Mutating a nanobody against a reductase C-terminal domain-containing protein

The target is a reductase C-terminal domain-containing protein from Actinomycetes.

Target sequence: MPNPVPGSPAAERIRLESVNNAIEHAKVAAYSLMGRSEEYAGIPWFWSNQGDIKLQIAGLSTGYDQTVVRHDTERGKFSVLYYRDGQIIAADCANSPLDFMAVKQALSKGKNIDADAAADVSTMLKTLIA

Starting nanobody, numbered sequentially along the chain: QVQLQESGGGLVQAGGSLRLSCAASGYTFNINVMGWYRQAPGKEREFVAAIDYDGDTDYADSVKGRFTISRDNAKNTVYLQMNSLKPEDTAVYYCAANDYRGPDYAYWGQGTQVTVSS

Co-folded model of the target and the binder:
Amino acid sequence: MPNPVPGSPAAERIRLESVNNAIEHAKVAAYSLMGRSEEYAGIPWFWSNQGDIKLQIAGLSTGYDQTVVRHDTERGKFSVLYYRDGQIIAADCANSPLDFMAVKQALSKGKNIDADAAADVSTMLKTLIA
Amino acid sequence: QVQLQESGGGLVQAGGSLRLSCAASGYTFNINVMGWYRQAPGKEREFVAAIDYDGDTDYADSVKGRFTISRDNAKNTVYLQMNSLKPEDTAVYYCAANDYRGPDYAYWGQGTQVTVSS
């Protein structure tokens, strides 16, 4: 396949796939180093650098039944929020430290972030903690 | 080790404005979020605003539209422009900073008093 034109839908899909690849590689590395996971108020979290991507992961996504993707293509920010029965349980945050800190806070306090409201990328997650 | 120093607090009449500054010094290489919290006497510390290294901002609902956070990355300094101040904004304002390798704010300033009179 020829290289897609910058800014085209094919180029955007390839860019999204590159971010997802970085997240999955960091998860594989974290699982391999499982004894190095840290906890805060019983919530596991970890961090990794994958080139220019600063990855921060809060919680464990095991058992999720819904995801919300927050992608800010202009700023190269990408978050995947994981839910079970409407309750947030984890997040994978690439170059998105405000999303990470909001989800970590919600998890540590036993609170939620409404999935429908979180789908709006312009809405700041910290304001949704309830 | 990072040190945070706030300045710009003071006494102001309701409807007035103040600009707070927070300068970060020391080993600031990994700081990627800076923000402001406030605490009134007898109340829990509450979030006010945050800004990340890329300029993304977050605000508490109570200050949205009145307060603006900004950042000068070259000076490792964040600013909080506070307009249309109300007596309810009276508090000690704390600067806070997060290292991306930590789950929460690791560094805090000493605080600066803001008092809004009627």

All structures and changes in binding described here are computed predictions, not laboratory measurements.

Problem 1. Is V33W, in the binder's CDR1 loop, harmful or helpful?

Solution. Very harmful, according to the prediction. In the starting design, binder Val33 rests against a nonpolar helical patch formed by target Pro97, Leu98 and Met101. With tryptophan there, the binder cannot be placed reliably, so its new contacts are unknown. The double ring may be too large for a space that suits valine. The starting design remains the current lead.

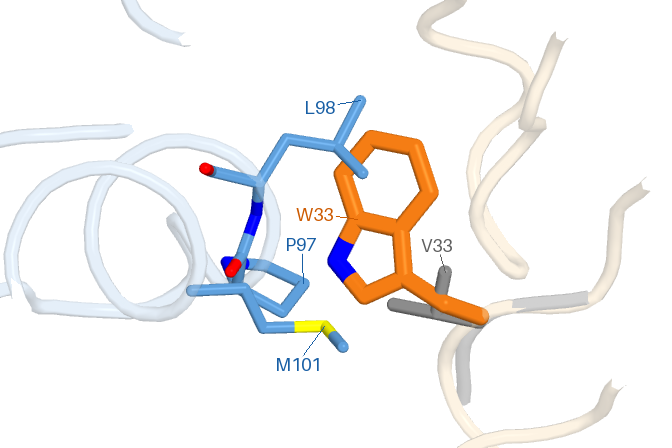
V33W is shown with the old side chain in gray, the new one in orange, and target Pro97, Leu98 and Met101 in blue. Here and below, any dashes link polar atoms that lie close in one sampled model; only those that persist from model to model count as bonds in the text.

Problem 2. Explain what V33F does to binding.

Solution. It greatly impairs predicted binding. Phenylalanine keeps the position nonpolar, yet no dependable complex emerges to show it taking over valine's contacts with target Pro97, Leu98 and Met101. Hydrophobic character alone seems insufficient, and size or shape probably matters too.

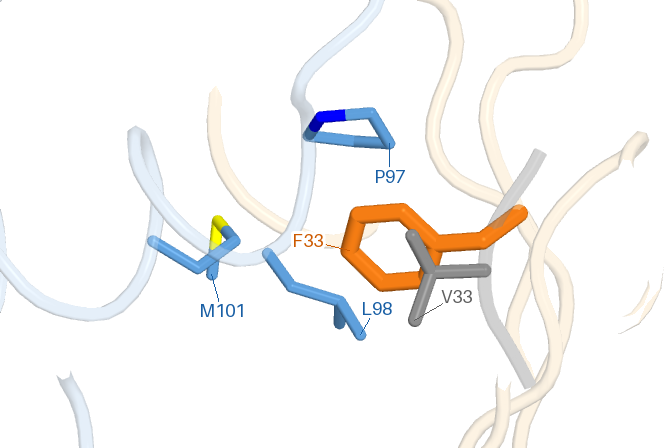
V33F is shown with target Pro97, Leu98 and Met101.

Problem 3. Evaluate how V33T affects the binder compared with the current lead.

Solution. It is expected to underperform by a wide margin. Threonine has nearly the shape of valine but replaces a methyl group with a hydroxyl. The binding geometry is again uncertain, though a plausible cost is burying that polar group against target Pro97, Leu98 and Met101. Together, these trials suggest that binder position 33 needs to be both compact and nonpolar.

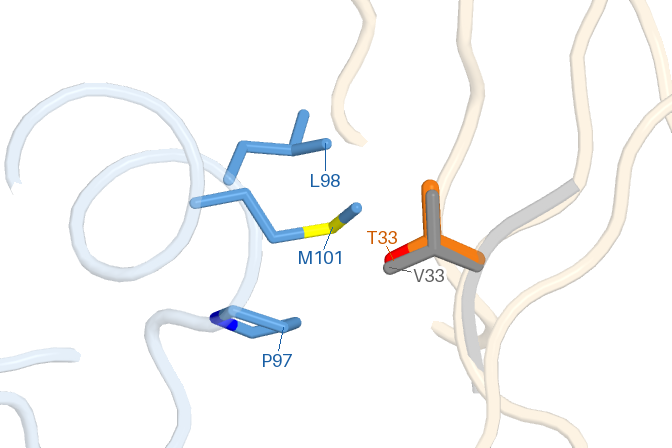
V33T appears beside target Pro97, Leu98 and Met101.

Problem 4. Does the D52E variant, altered in CDR2, bind the target more tightly than the current lead?

Solution. No; predicted binding is weaker. Binder Asp52 forms a salt bridge with target Lys77 and lies against Pro97 and Leu98. Glutamate keeps all of these contacts, but nearby binder Asp54 loses its packing against Lys77. The extra methylene may disturb a closely fitted loop even though the charge is conserved.

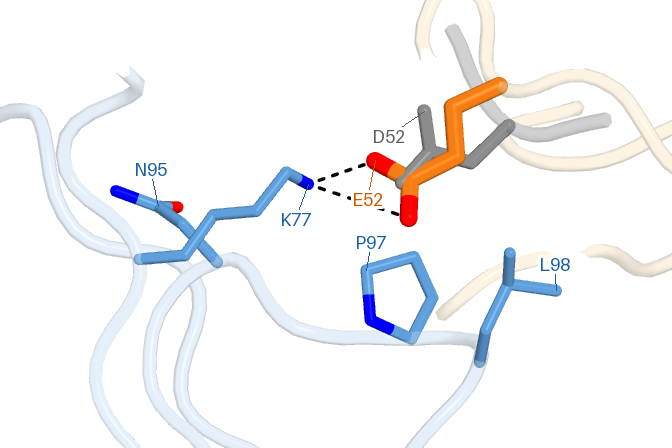
D52E is shown with target Lys77, Asn95, Pro97 and Leu98.

Problem 5. Is R101G, in CDR3, harmful or helpful?

Solution. Harmful, as modelled. Binder Arg101 lies against Trp47 on a target strand. Glycine gives up that packing and makes a backbone hydrogen bond to the same residue. The bond apparently does not make up for the missing side chain, and glycine may also loosen the loop.

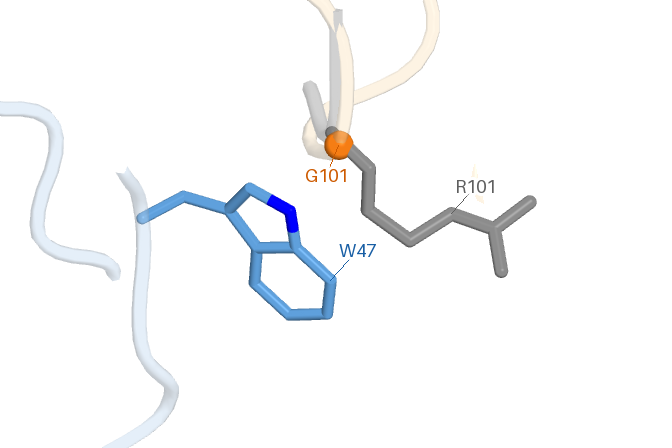
R101G is shown next to target Trp47.

Problem 6. Explain what D52Y does to binding.

Solution. It sharply weakens computed binding. Tyrosine cannot reproduce the salt bridge from binder Asp52 to target Lys77, and it needs more room beside target Pro97 and Leu98. No trustworthy arrangement is found, so these effects cannot be separated. Given the glutamate result, a short acidic side chain seems the best fit.

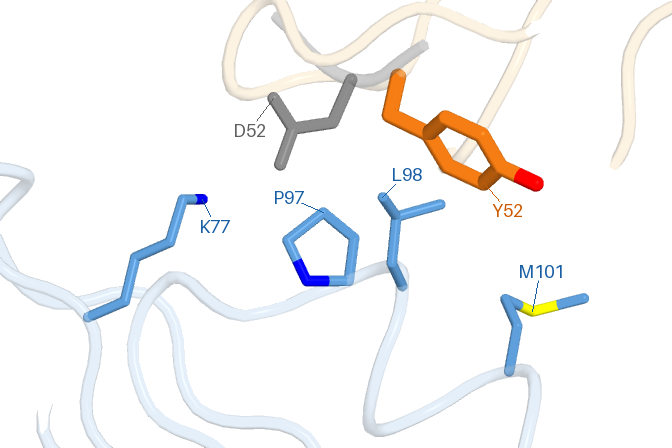
D52Y is shown with target Lys77, Pro97, Leu98 and Met101.

Problem 7. Evaluate the CDR3 mutation Y105F against the current lead.

Solution. It is predicted to roughly match the lead. Either ring at binder position 105 sits against target Met101, which suggests that the hydroxyl contributes little. Elsewhere, binder Asp54 gains a backbone hydrogen bond to target Arg75, while binder Asp56 stops packing against that arginine. The mutation is not carried forward.

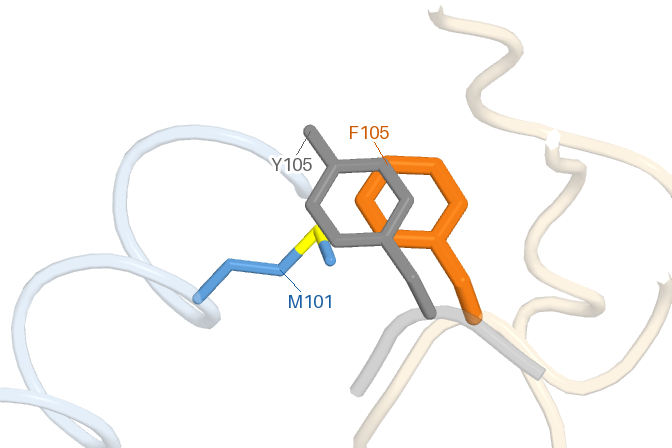
Y105F is shown beside target Met101.

Problem 8. Does the Y100W variant, altered in CDR3, bind more tightly than the current lead?

Solution. Yes, it is predicted to bind more tightly. Binder Tyr100 lies on target strand residues Trp47, Asn49 and Lys54, with a hydrogen bond to Asn49 and a backbone hydrogen bond to target Gln56. Tryptophan loses the bond to Asn49 but keeps the rest and extends its packing to target Ser48 and Gln56. Covering more of the strand surface seems to be worth more than the lost bond. The Y100W variant becomes the current lead.

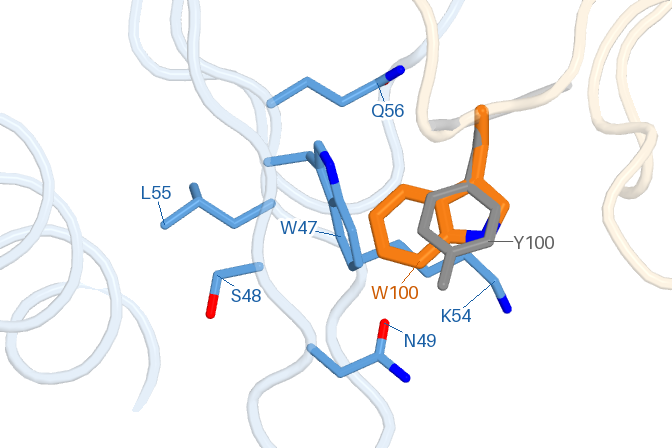
Y100W is shown with target Trp47, Ser48, Asn49, Lys54, Leu55 and Gln56.

Problem 9. Is Y105R harmful or helpful?

Solution. Severely harmful, the prediction indicates. The binder ring that meets target Met101 gives way to a flexible, charged side chain, and the binder's placement becomes too uncertain to read contacts from. Since phenylalanine is tolerated here, the methionine probably favors an aromatic or largely nonpolar partner.

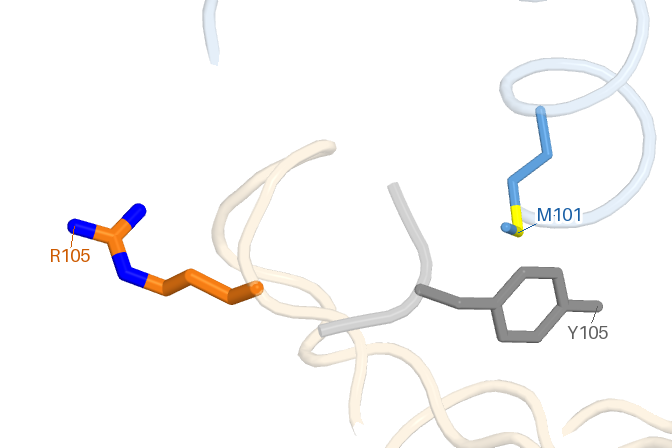
Y105R is shown with target Met101.

Problem 10. Explain what R101G does to binding now that the binder carries Trp100.

Solution. It strongly impairs predicted binding. Where binder Arg101 packs against target Trp47, glycine only grazes Trp45 and Trp47. Binder Pro103 gains contact with target Tyr40, but binder Trp100 loses its backbone hydrogen bond to target Gln56. The loss in both backgrounds suggests that Arg101 helps seat this stretch of CDR3.

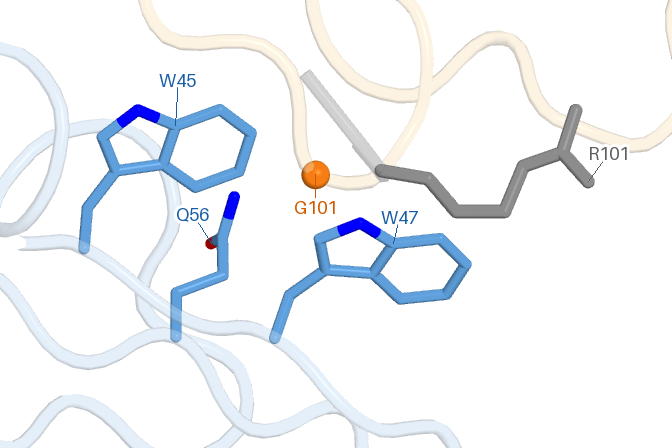
R101G is shown with target Trp45, Trp47 and Gln56.

Problem 11. Evaluate how D56Q, in CDR2, affects the binder compared with the current lead.

Solution. It is expected to outperform the lead. Binder Asp56 packs against target Arg75 and Lys77 and forms salt bridges with both. Glutamine gives up the bridges, keeps the packing, and also reaches target Leu98 and Met124. The added nonpolar contact may outweigh the charge pairing, which often yields little when exposed to water. Neutrality might also help near target Asp72, which lies close to Asp56 in the starting design. The current lead is now D56Q/Y100W.

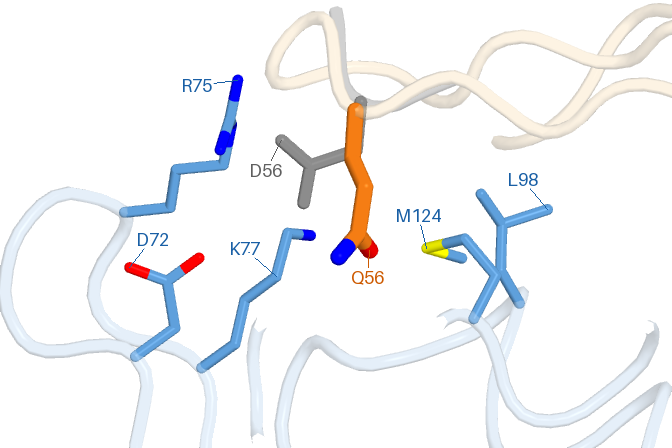
D56Q is shown with target Asp72, Arg75, Lys77, Leu98 and Met124.

Problem 12. Does adding D58V, also in CDR2, give tighter binding than the current lead?

Solution. Yes, modelled binding is tighter. Binder Asp58 touches target Met124 and Lys126 without forming a salt bridge to the lysine. Valine keeps the Met124 contact and trades Lys126 for Leu98. A small hydrophobic side chain probably suits leucine and methionine better than an unpaired carboxylate does. The current lead becomes D56Q/D58V/Y100W.

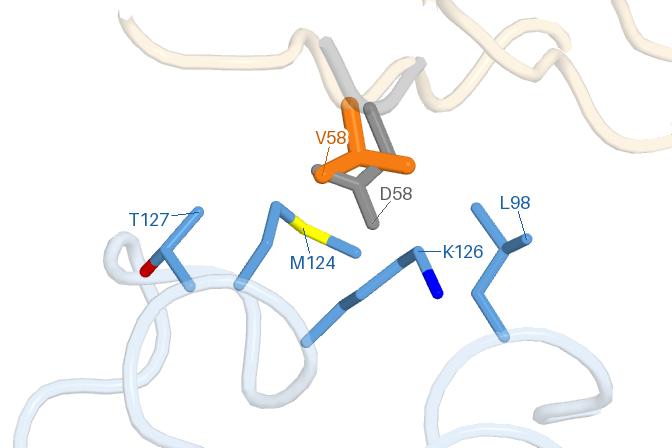
D58V is shown with target Leu98, Met124, Lys126 and Thr127.

Problem 13. Is G55N, in CDR2, harmful or helpful?

Solution. Neither, as far as the prediction can tell. Both glycine and asparagine at binder position 55 merely brush target Arg75. Neighboring binder Asp54 switches its salt bridge from target Lys77 to Arg75, which may be an even exchange. The current lead keeps Gly55.

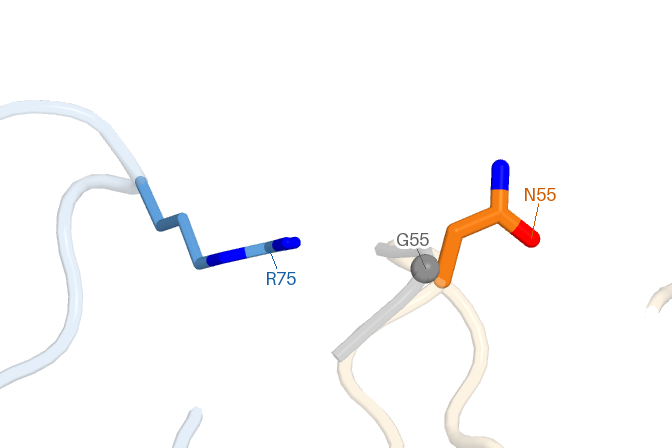
G55N appears beside target Arg75.

Problem 14. Explain what G102R, in CDR3, does to binding.

Solution. It reduces predicted binding. Binder Gly102 makes only glancing contact with target Trp45, Gln56 and Phe100, and arginine just skims Trp45. Nearby, binder Pro103 gains packing against target Phe100 and binder Asp104 gains a salt bridge with target Lys104, but binder Tyr105 loses contact with target Met101. Accommodating arginine may shift the loop at a cost that the new contacts do not repay.

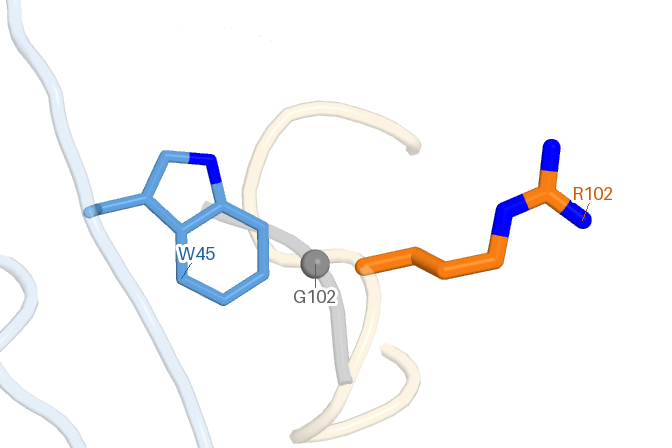
G102R is shown with target Trp45.

Problem 15. Evaluate the binder mutation Q56R against the current lead.

Solution. It is predicted to underperform. Like glutamine, arginine packs against target Arg75, Lys77 and Met124, and it adds a salt bridge with target Asp72 and a hydrogen bond to the backbone of target Val121. However, it loses the Leu98 contact and brings positive charge close to target Arg70 and Arg75. Repulsion and lost packing probably outweigh the new bonds. Of the residues tried here, only glutamine packs against Leu98, and it is retained.

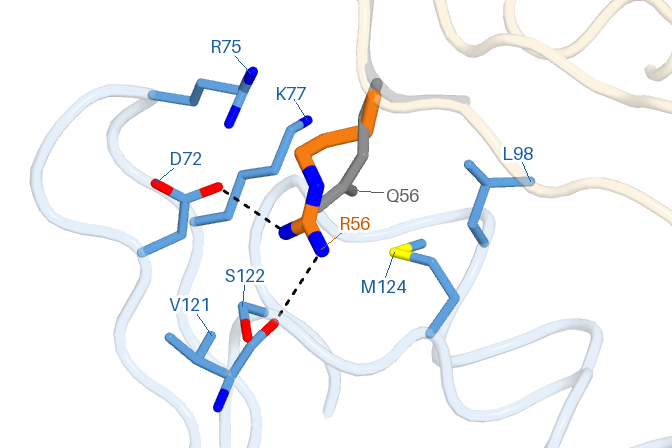
Q56R is shown with target Asp72, Arg75, Lys77, Leu98, Val121, Ser122 and Met124.

The best design overall is D56Q/D58V/Y100W. It is predicted to bind far better than the starting nanobody, and its interface is modelled with confidence.

Final sequence: QVQLQESGGGLVQAGGSLRLSCAASGYTFNINVMGWYRQAPGKEREFVAAIDYDGQTVYADSVKGRFTISRDNAKNTVYLQMNSLKPEDTAVYYCAANDWRGPDYAYWGQGTQVTVSS

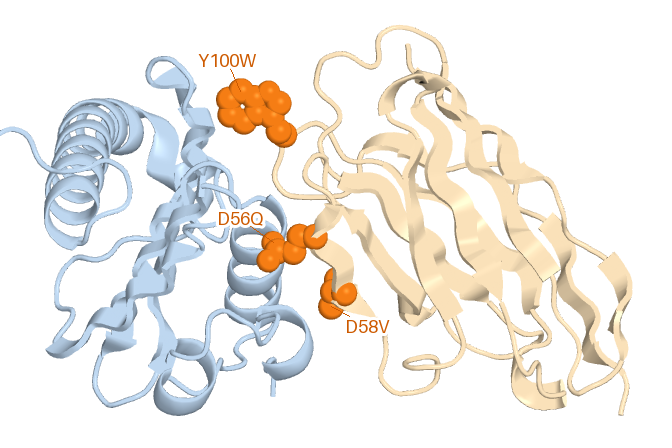
The whole final complex is shown with the target in pale blue, the binder in pale orange, and the side chains changed by D56Q/D58V/Y100W as orange spheres.

Against this target, the predictions favor a binder that fits closely around the nonpolar patch of Pro97, Leu98, Met101 and Met124. On the binder, that means a compact valine at 33, a neutral glutamine at 56, a small hydrophobic residue at 58, and tyrosine or phenylalanine at 105. A short aspartate at 52 is favored for pairing with target Lys77, which binder Asp54 also engages. On the target strands around Trp47, the preference is for a broad tryptophan ring at binder position 100, followed by Arg101 and Gly102. Binder Asn32, Phe47, Tyr53, Asn98 and Pro103 also contact the target in the final model, but their preferences, like those of Asp54, are untested.

The predictions disfavor bulk or polarity at binder position 33, larger side chains at 52, either charge at 56, aspartate at 58, glycine at 101, and arginine at 102 or 105. Overall, they reward well-fitted packing more consistently than additional salt bridges or hydrogen bonds.